# A helical minibinder against a Sel1 repeat protein

A phenylalanine on a loop of the target, a Sel1 repeat protein from Sulfuritalea hydrogenivorans, offered an aromatic ring to both helices of an 80-residue minibinder. Around it lay a largely helical surface mixing nonpolar, amide and charged side chains. All structures and binding effects here were computed, not measured.

Target: MPRDDAQAVSLFRAAAEQGFAQAQSNLGFMLAEGRAVKRDYAAAKLLYEKAIEQGLPQAMMHLAVLYEKGRGVAQDDAQALTWYRRAAEAGYRPASQRLFAVYTNGQLGEQIDPVRAKLWADRVQ

Starting binder: SKMTVKIIAAILPELSEEIMLLYVLKEIAEDAGDEEKVEAIKAEIEKLEDKQYVVAKLLVEAIKANKAEEEAEGGEGEDQ

Predicted structure:
């Protein structure tokens, strides 16, 4: 019943080596969080980029978070926004939820914009 | 089989999207200072991450079984 994070890393690594984009993204997340592995933002970024090449929106959002928080890259709101938008435009609800918050609260260098916030909120459903 | 791998692999993205949505909602609740909601969301993430682990295990097992099947059939070597 309890999850074994070390085994989870091994499982995602095996599947990532077979080219599964979701496993590449999940392994990247475990590396970025340092879950049962030494934290490694550079390795995480490379895995996200492989998954992005396959069109996986989750990896686009993970990359956005790296730029938003300056993890392994220089902090950059414009880059973060670009990747959040790409993920949301691909129909990825978590990115639409993030953009809703951005325009509701005036974050990432954007002004409060209720019209745009509502457009993103409508996509979360 | 390749079909078994495809079926299991298709589950991972959907489950992973739900987990990520919960992470976004958790951050919003943290910013609002709603500690009770934060804890409820953390519990749900744990439950779904446990399920994600099981699915990943099934995927790796299916990949191994498919490779063994291809090797047993596969004196051919020229699959498309």
């Amino acid at each position: 019943m309890p999850r074994d994070d070390a085994q989870a890393v091994s499982l995602f690594r095996a599947a990532a080596e077979q080219g599964f984009a979701q496993a590449q993204s999940n392994l990247g997340f475990m590396l970025a969080e340092g879950r049962a592995v030494k934290r490694d933002y550079a390795a995480a970024k490379l895995l996200y980029e492989k998954a992005i090449e396959q069109g996986l929106p989750q990896a686009m959002m993970h990359l956005a978070v790296l730029y938003e928080k300056g993890r392994g890259v220089a902090q950059d709101d414009a880059q973060a926004l670009t990747w959040y938008r790409r993920a949301a435009e691909a129909g990825y609800r978590p990115a639409s939820q993030r953009l809703f918050a951005v325009y509701t609260n005036g974050q990432l260098g954007e002004q409060i914009d209720p019209v745009r916030a509502k457009l993103w909120a409508d996509r979360v459903q | 089989s390749k079909m078994t791998v495809k079926i299991i692999a298709a589950i991972l993205p959907e489950l992973s999207e739900e987990i990520m949505l919960l992470y976004v909602l958790k951050e919003i609740a943290e910013d609002a200072g709603d500690e009770e909601k934060v804890e409820a969301i953390k519990a749900e993430i744990e439950k779904l991450e446990d399920k994600q682990y099981v699915v990943a295990k099934l995927l790796v097992e299916a990949i191994k079984a498919n490779k063994a099947e291809e090797e047993a059939e596969g004196g051919e070597g020229e699959d498309q």

Each mutant was made from the running best, initially the starting binder, and compared with it. Replaced residues always belonged to the binder, and the partners they touched to the target.

## 1. Met3, Leu21 and Tyr53

The first mutant changed Met3 to Arg, Leu21 to Phe and Tyr53 to Val. Met3 had no steady partner, Leu21 lay on target Arg93, Pro94 and Gln97, and Tyr53 covered Arg3, Asp4, Gln7, Ala8 and Leu11. Tighter binding was computed, making this the running best.

Phe21 reached further, to target Val124, while Val53 touched only Gln7 and Ala8, without tyrosine's hydrogen bond to Gln7. The new ring or reduced bulk at 53 may have helped.

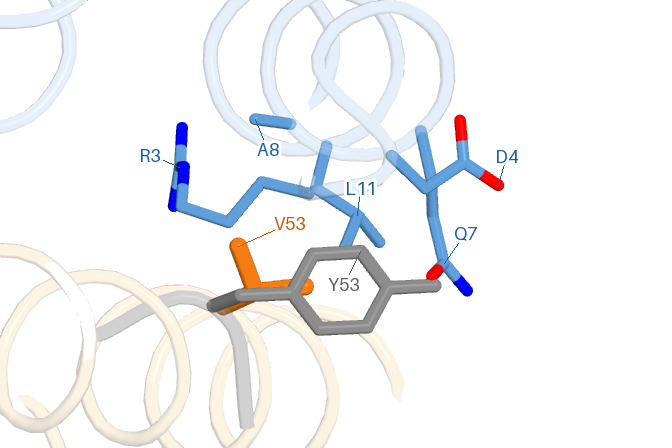
Tyr53 to Val near target Gln7, Ala8 and Leu11, with the old side chain gray, the new one orange and target residues blue. Only one of the repeated predictions is pictured each time, with dashes for its possible hydrogen bonds; the text counts only contacts that most of the models share.

## 2. Glu49, Val53 and Val60

Next came Glu49 to Ile, Val53 to Ile and Val60 to Phe, all on helix 2. Glu49 had formed a salt bridge with target Arg35, Val53 touched Gln7 and Ala8, and Val60 touched Leu11 and Ala14. The modelled complex seemed far more loosely bound.

Ile49 still met Arg35 but could not pair with its charge, a plausible cost even though binder Glu46 took up a bridge there. Ile53 touched only Ala8, and Phe60 found no new partner.

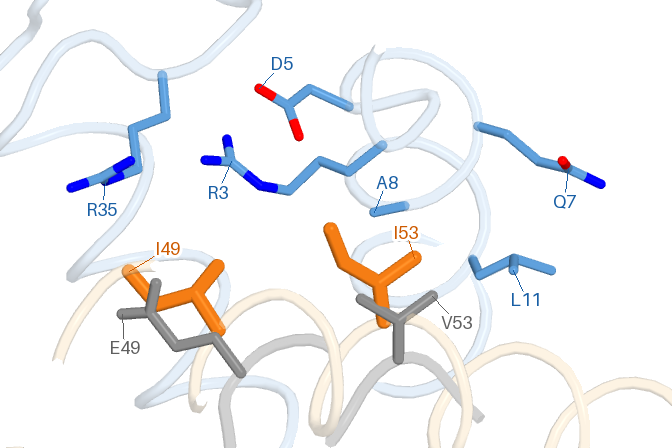
Val53 to Ile and Glu49 to Ile near target Ala8 and Arg35.

## 3. Glu18, Ala56 and Lys57

This mutant carried Glu18 to Arg, Ala56 to Gln and Lys57 to His. Glu18 had grazed target Arg93, Ala56 sat on Leu11 and Phe12, and Lys57 on Leu11. The complex was predicted to be less stable.

Arg18 had no steady partner. Gln56 and His57 kept the old contacts, but binder Leu12 and Pro13 left target Gln22, perhaps because extra bulk at 56 displaced the helices.

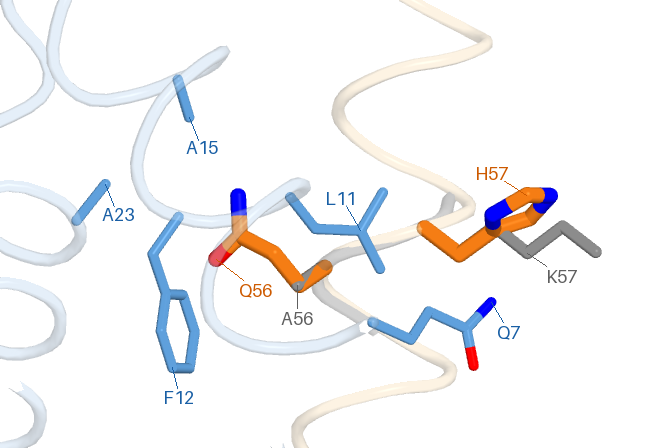
Ala56 to Gln and Lys57 to His near target Leu11 and Phe12.

## 4. Ile28, Glu49 and Val53

The replacements were Ile28 to Ala, Glu49 to Ile and Val53 to Trp. Ile28 had rested on target Gln97, Glu49 bridged to Arg35, and Val53 met Gln7 and Ala8. Computation gave much weaker binding.

Ala28 fell short of the target, Ile49 only brushed Arg35, and Trp53 touched just Ala8. As in mutant 2, the lost charge pair and added bulk at 53 were both suspects.

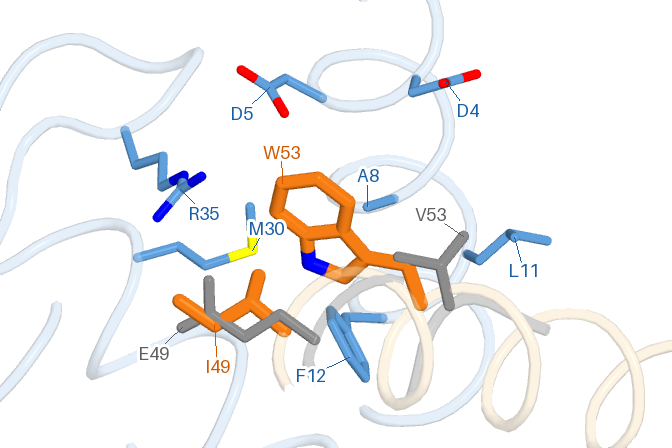
Val53 to Trp and Glu49 to Ile near target Ala8 and Arg35.

## 5. Leu12, Tyr23 and Asp50

Here the changes were Leu12 to Ser, Tyr23 to Phe and Asp50 to Ala. Leu12 had leaned on target Gln22 and Asp50 on Arg3, while Tyr23 lay against Phe29 and hydrogen-bonded to Arg35. The predicted complex seemed more loosely bound.

Phe23 retained Phe29 but lacked the hydroxyl for Arg35, and Ser12 and Ala50 only skimmed the surface. Any of these losses could have contributed.

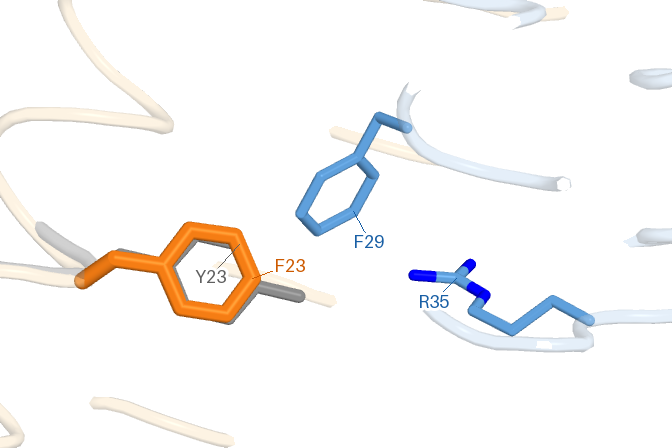
Tyr23 to Phe near target Phe29 and Arg35.

## 6. Met20, Glu49 and Leu59

This mutant combined Met20 to Leu, Glu49 to Gln and Leu59 to Phe. Met20 had nestled among target Met61, His62, Tyr92 and Pro94, Glu49 paired with Arg35, and Leu59 touched Phe20. A far less stable complex was predicted.

No reliable binding arrangement emerged, so new contacts could not be read. Branched leucine may fit poorly where flexible methionine lay, and glutamine lacks glutamate's charge.

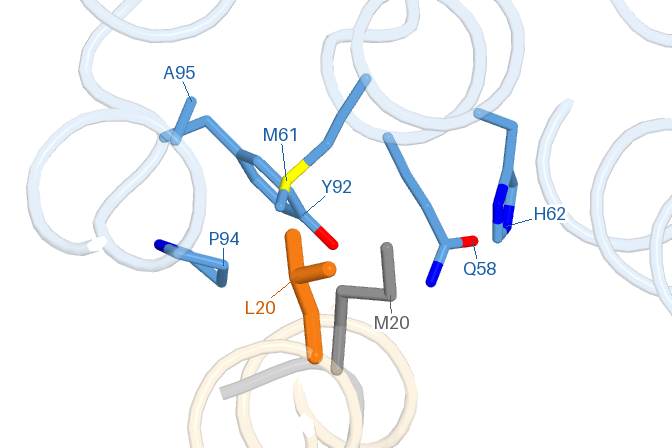
Met20 to Leu, laid onto the earlier design's pose, near target Met61, His62, Tyr92 and Pro94.

## 7. Leu12, Met20, Val24 and Leu59

Leu12 to His, Met20 to Leu, Val24 to Pro and Leu59 to Ile came together. The old residues had touched, respectively, target Gln22, the pocket around Met61, Gln97 and Phe20. Computed binding was much weaker.

Again the binder could not be placed with confidence. Leu20 was shared with mutant 6, but proline, which lacks a backbone amide hydrogen, could also have disrupted helix 1.

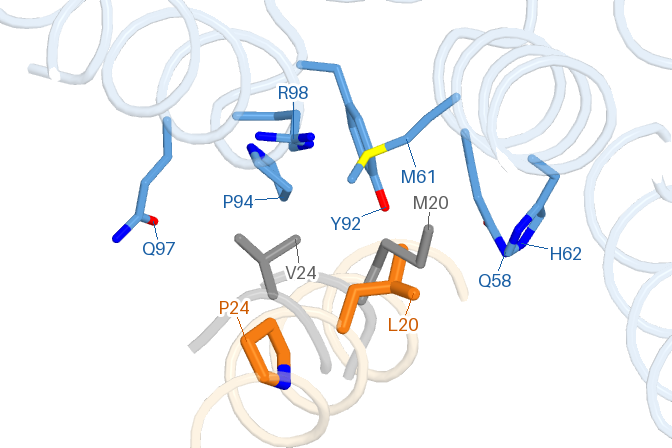
Met20 to Leu and Val24 to Pro near target Met61, Pro94 and Gln97.

## 8. Ile28, Asp50 and Gln52

The next replacements were Ile28 to Gln, Asp50 to Asn and Gln52 to Glu. These positions had rested against target Gln97, Arg3 and Phe12, respectively. The modelled complex seemed more tightly bound, and the mutant became the running best.

Gln28 hydrogen-bonded to the side chain and backbone of Gln97, Asn50 to the backbone of Arg3, and Glu52 to Asn26. Adding polar bonds while staying beside the old partners probably helped.

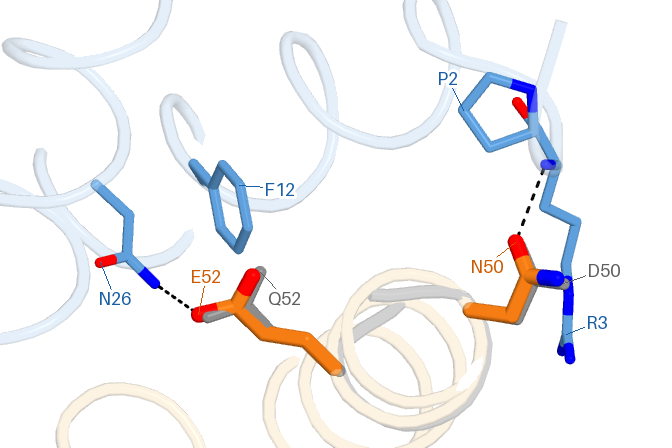
Gln52 to Glu and Asp50 to Asn near target Arg3, Phe12 and Asn26.

## 9. Leu12, Pro13, Glu46 and Ala56

This mutant introduced Leu12 to Val, Pro13 to Ala, Glu46 to Phe and Ala56 to His. Leu12 and Pro13 had lain on target Gln22, Glu46 grazed Met1 and Pro2, and Ala56 met Leu11 and Phe12. The complex was expected to be less stable.

Phe46 spread over the target's N-terminus and His56 reached Ala23. However, Val12 and Ala13 scarcely reached Gln22, and binder Glu52 left target Phe12, possibly crowded out by the histidine.

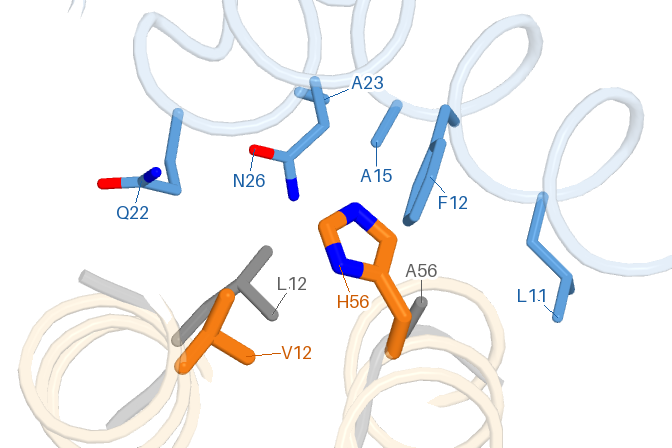
Ala56 to His and Leu12 to Val near target Leu11, Phe12 and Gln22.

## 10. Ala9, Asp31 and Val60

The changes were Ala9 to Arg, Asp31 to Ser and Val60 to Ile. Ala9 had touched target Phe20, Asp31 nothing steadily, and Val60 Leu11 and Ala14. Weaker binding was computed.

Arg9 stayed on Phe20, but binder Val5 lost that ring, and Ile60 exchanged Leu11 for Ala15. These small rearrangements did not clearly explain the result.

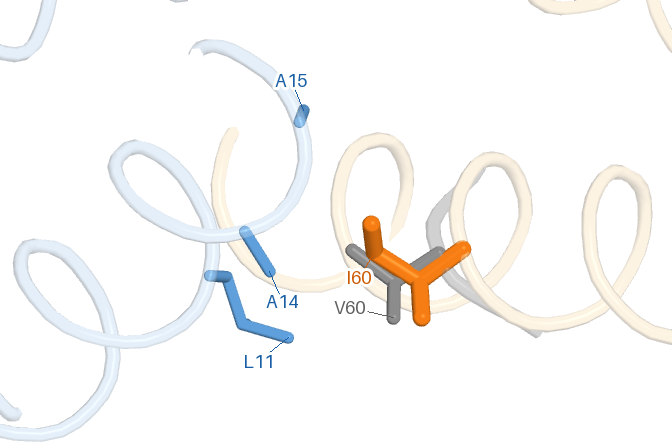
Val60 to Ile near target Leu11, Ala14 and Ala15.

## 11. Glu27, Gln28 and Val54

Next were Glu27 to Lys, Gln28 to His and Val54 to Trp. Glu27 had bridged to target Lys69, although close to the like-charged Glu68. Gln28 had hydrogen-bonded to Gln97, and Val54 had no steady partner. In the model, the complex seemed more loosely bound.

Lys27 and Trp54 made no lasting contact, and His28 met Gln97 without hydrogen bonds. The lost polar pairings were a likely cause.

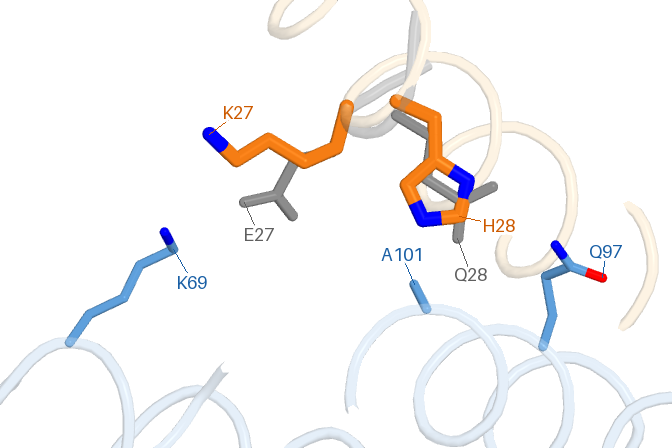
Gln28 to His and Glu27 to Lys near target Lys69 and Gln97.

## 12. Pro13, Phe21 and Ala56

This mutant carried Pro13 to Ala, Phe21 to Leu and Ala56 to Arg. Pro13 had touched target Gln22, Phe21 spanned Arg93, Pro94, Gln97 and Val124, and Ala56 sat on Leu11 and Phe12. A much less stable complex was predicted.

Leu21 kept the ring's partners, but Arg56 lost Leu11, the binder shifted, and helix 1 lost contacts with target Phe20 and Gln22. Arginine was probably too large for alanine's space.

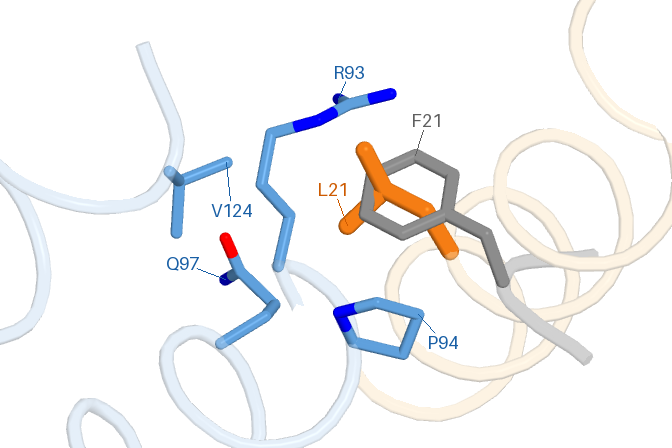
Phe21 to Leu near target Arg93, Pro94, Gln97 and Val124.

## 13. Val24, Gln28, Glu52 and Lys57

The replacements were Val24 to Ile, Gln28 to His, Glu52 to Lys and Lys57 to Arg. Val24 had touched target Pro94 and Gln97, Gln28 bonded to Gln97, Glu52 met Phe12 and Asn26, and Lys57 met Leu11. Computation gave far weaker binding.

The old partners remained, except at position 28, and Arg57 added a hydrogen bond to Gln7. His28 lost steady contact and binder Ser16 left target Gln22, though these losses did not clearly account for so large a drop.

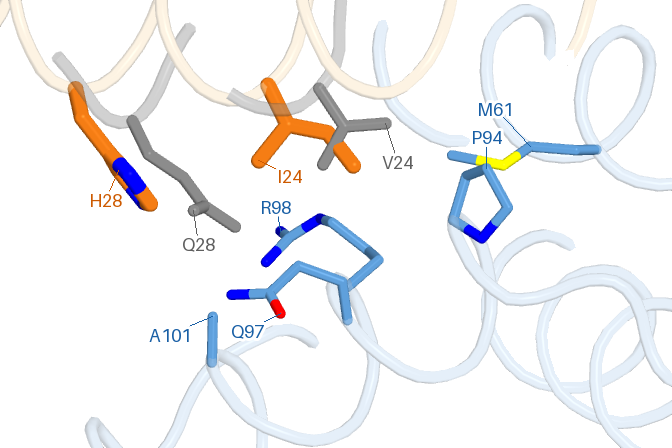
Val24 to Ile and Gln28 to His near target Pro94 and Gln97.

## 14. Ala9, Glu17, Met20 and Glu49

Here came Ala9 to Ser, Glu17 to Arg, Met20 to Ser and Glu49 to Leu. Ala9 had touched target Phe20, and Glu17 lay on Tyr92 and Pro94, bonding to the Arg93 backbone. Met20 had occupied its pocket and Glu49 bridged to Arg35. The computed complex seemed far more loosely bound.

Arg17 brought positive charge beside Arg93, and Leu49 lost the bridge. Ser20 hydrogen-bonded to Gln58 and Tyr92 but abandoned Met61 and His62. Repulsion, lost charge pairing and an underfilled pocket may all have contributed.

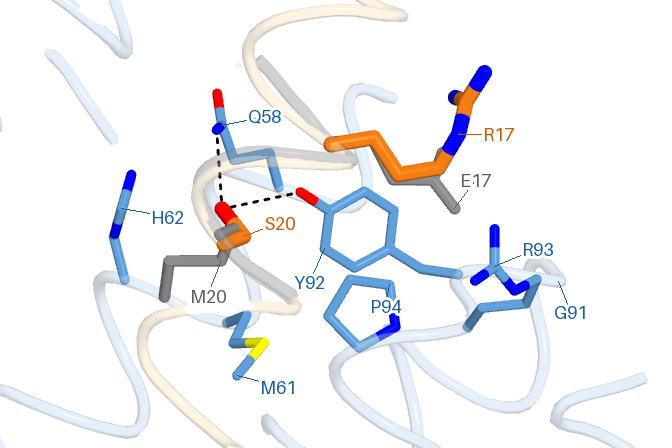
Met20 to Ser and Glu17 to Arg near target Met61, Tyr92 and Arg93.

## 15. Thr4, Leu12, Phe21 and Gln28

This mutant combined Thr4 to Val, Leu12 to Phe, Phe21 to Leu and Gln28 to Ile. Thr4 had no steady partner, Leu12 touched target Gln22, Phe21 covered the patch around Pro94, and Gln28 bonded to Gln97. The complex was predicted to be about as stable as before, and the running best stood.

Leu21 lost Arg93 and Val124, and Ile28 lacked the hydrogen bonds. The new ring at binder position 12 spread over target Phe12, Gln22, Ala23 and Asn26, perhaps compensating.

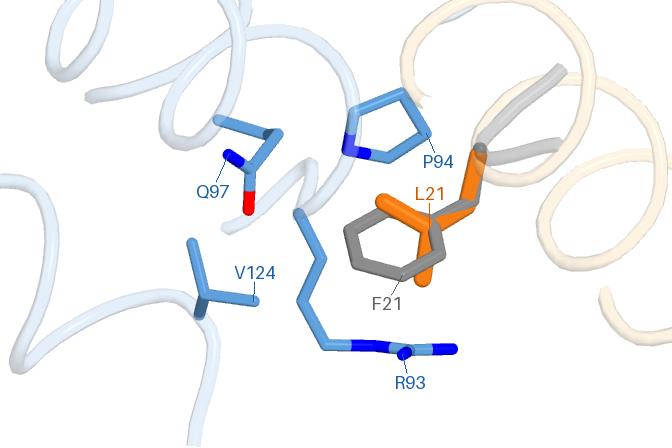
Phe21 to Leu near target Arg93, Pro94, Gln97 and Val124.

## 16. Ala9, Pro13, Glu71 and Gly77

The changes were Ala9 to Tyr, Pro13 to Ser, Glu71 to Ala and Gly77 to Pro. Ala9 had touched target Phe20 and Pro13 Gln22, while the others had no steady partners. Tighter binding was computed, and the replacements were kept.

Tyr9 lay against Phe20 and Gln22 and hydrogen-bonded to the Gln22 backbone, plausibly outweighing binder Ser16's lost bonds to Gln22 and Gln58. Ser13 still touched Gln22 and may have suited the helix better than proline.

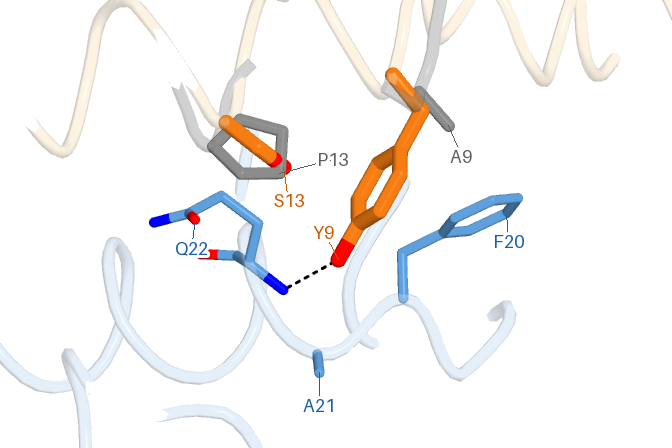
Ala9 to Tyr and Pro13 to Ser near target Phe20 and Gln22.

## What the target wanted

The best design was mutant 16, which also carried the replacements of mutants 1 and 8. Its interface was confidently modelled, and its predicted binding was far tighter than at the start.

Final binder: SKRTVKIIYAILSELSEEIMFLYVLKEQAEDAGDEEKVEAIKAEIEKLENKEVVVAKLLVEAIKANKAEEAAEGGEPEDQ

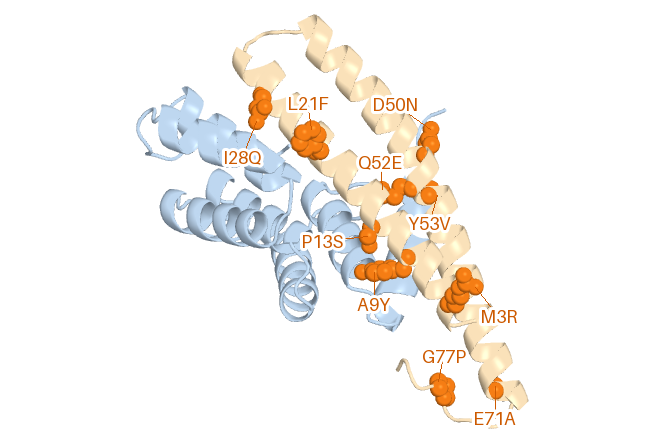
The final complex, with the target pale blue, the binder pale orange and side chains differing from the start as orange spheres.

Because replacements always came in groups, each preference remained an inference. On binder helix 1, the predictions favored Tyr9 against target Phe20, a sizeable nonpolar residue at 12 over Gln22, Met20 in the pocket around Met61, and Phe21 beside Pro94. Polar support came from Tyr23 to Arg35, Glu27 to Lys69 and Gln28 to Gln97, although leucine at 21 and isoleucine at 28 were tolerated alongside phenylalanine at 12.

On helix 2, they favored acidic Glu49 between target Arg3 and Arg35, hydrogen bonds from Asn50 and Glu52, and compact Val53, Ala56 and Val60 along the target helix bearing Ala8 and Leu11.

Every mutant that replaced binder Met20 or Glu49 was predicted to bind far more weakly, and every enlargement of Ala56 accompanied a predicted loss. The predictions also argued against added bulk at 53 or 60, proline at 24, histidine at 28, and positive charge at 17 or 27, beside the target's own basic residues.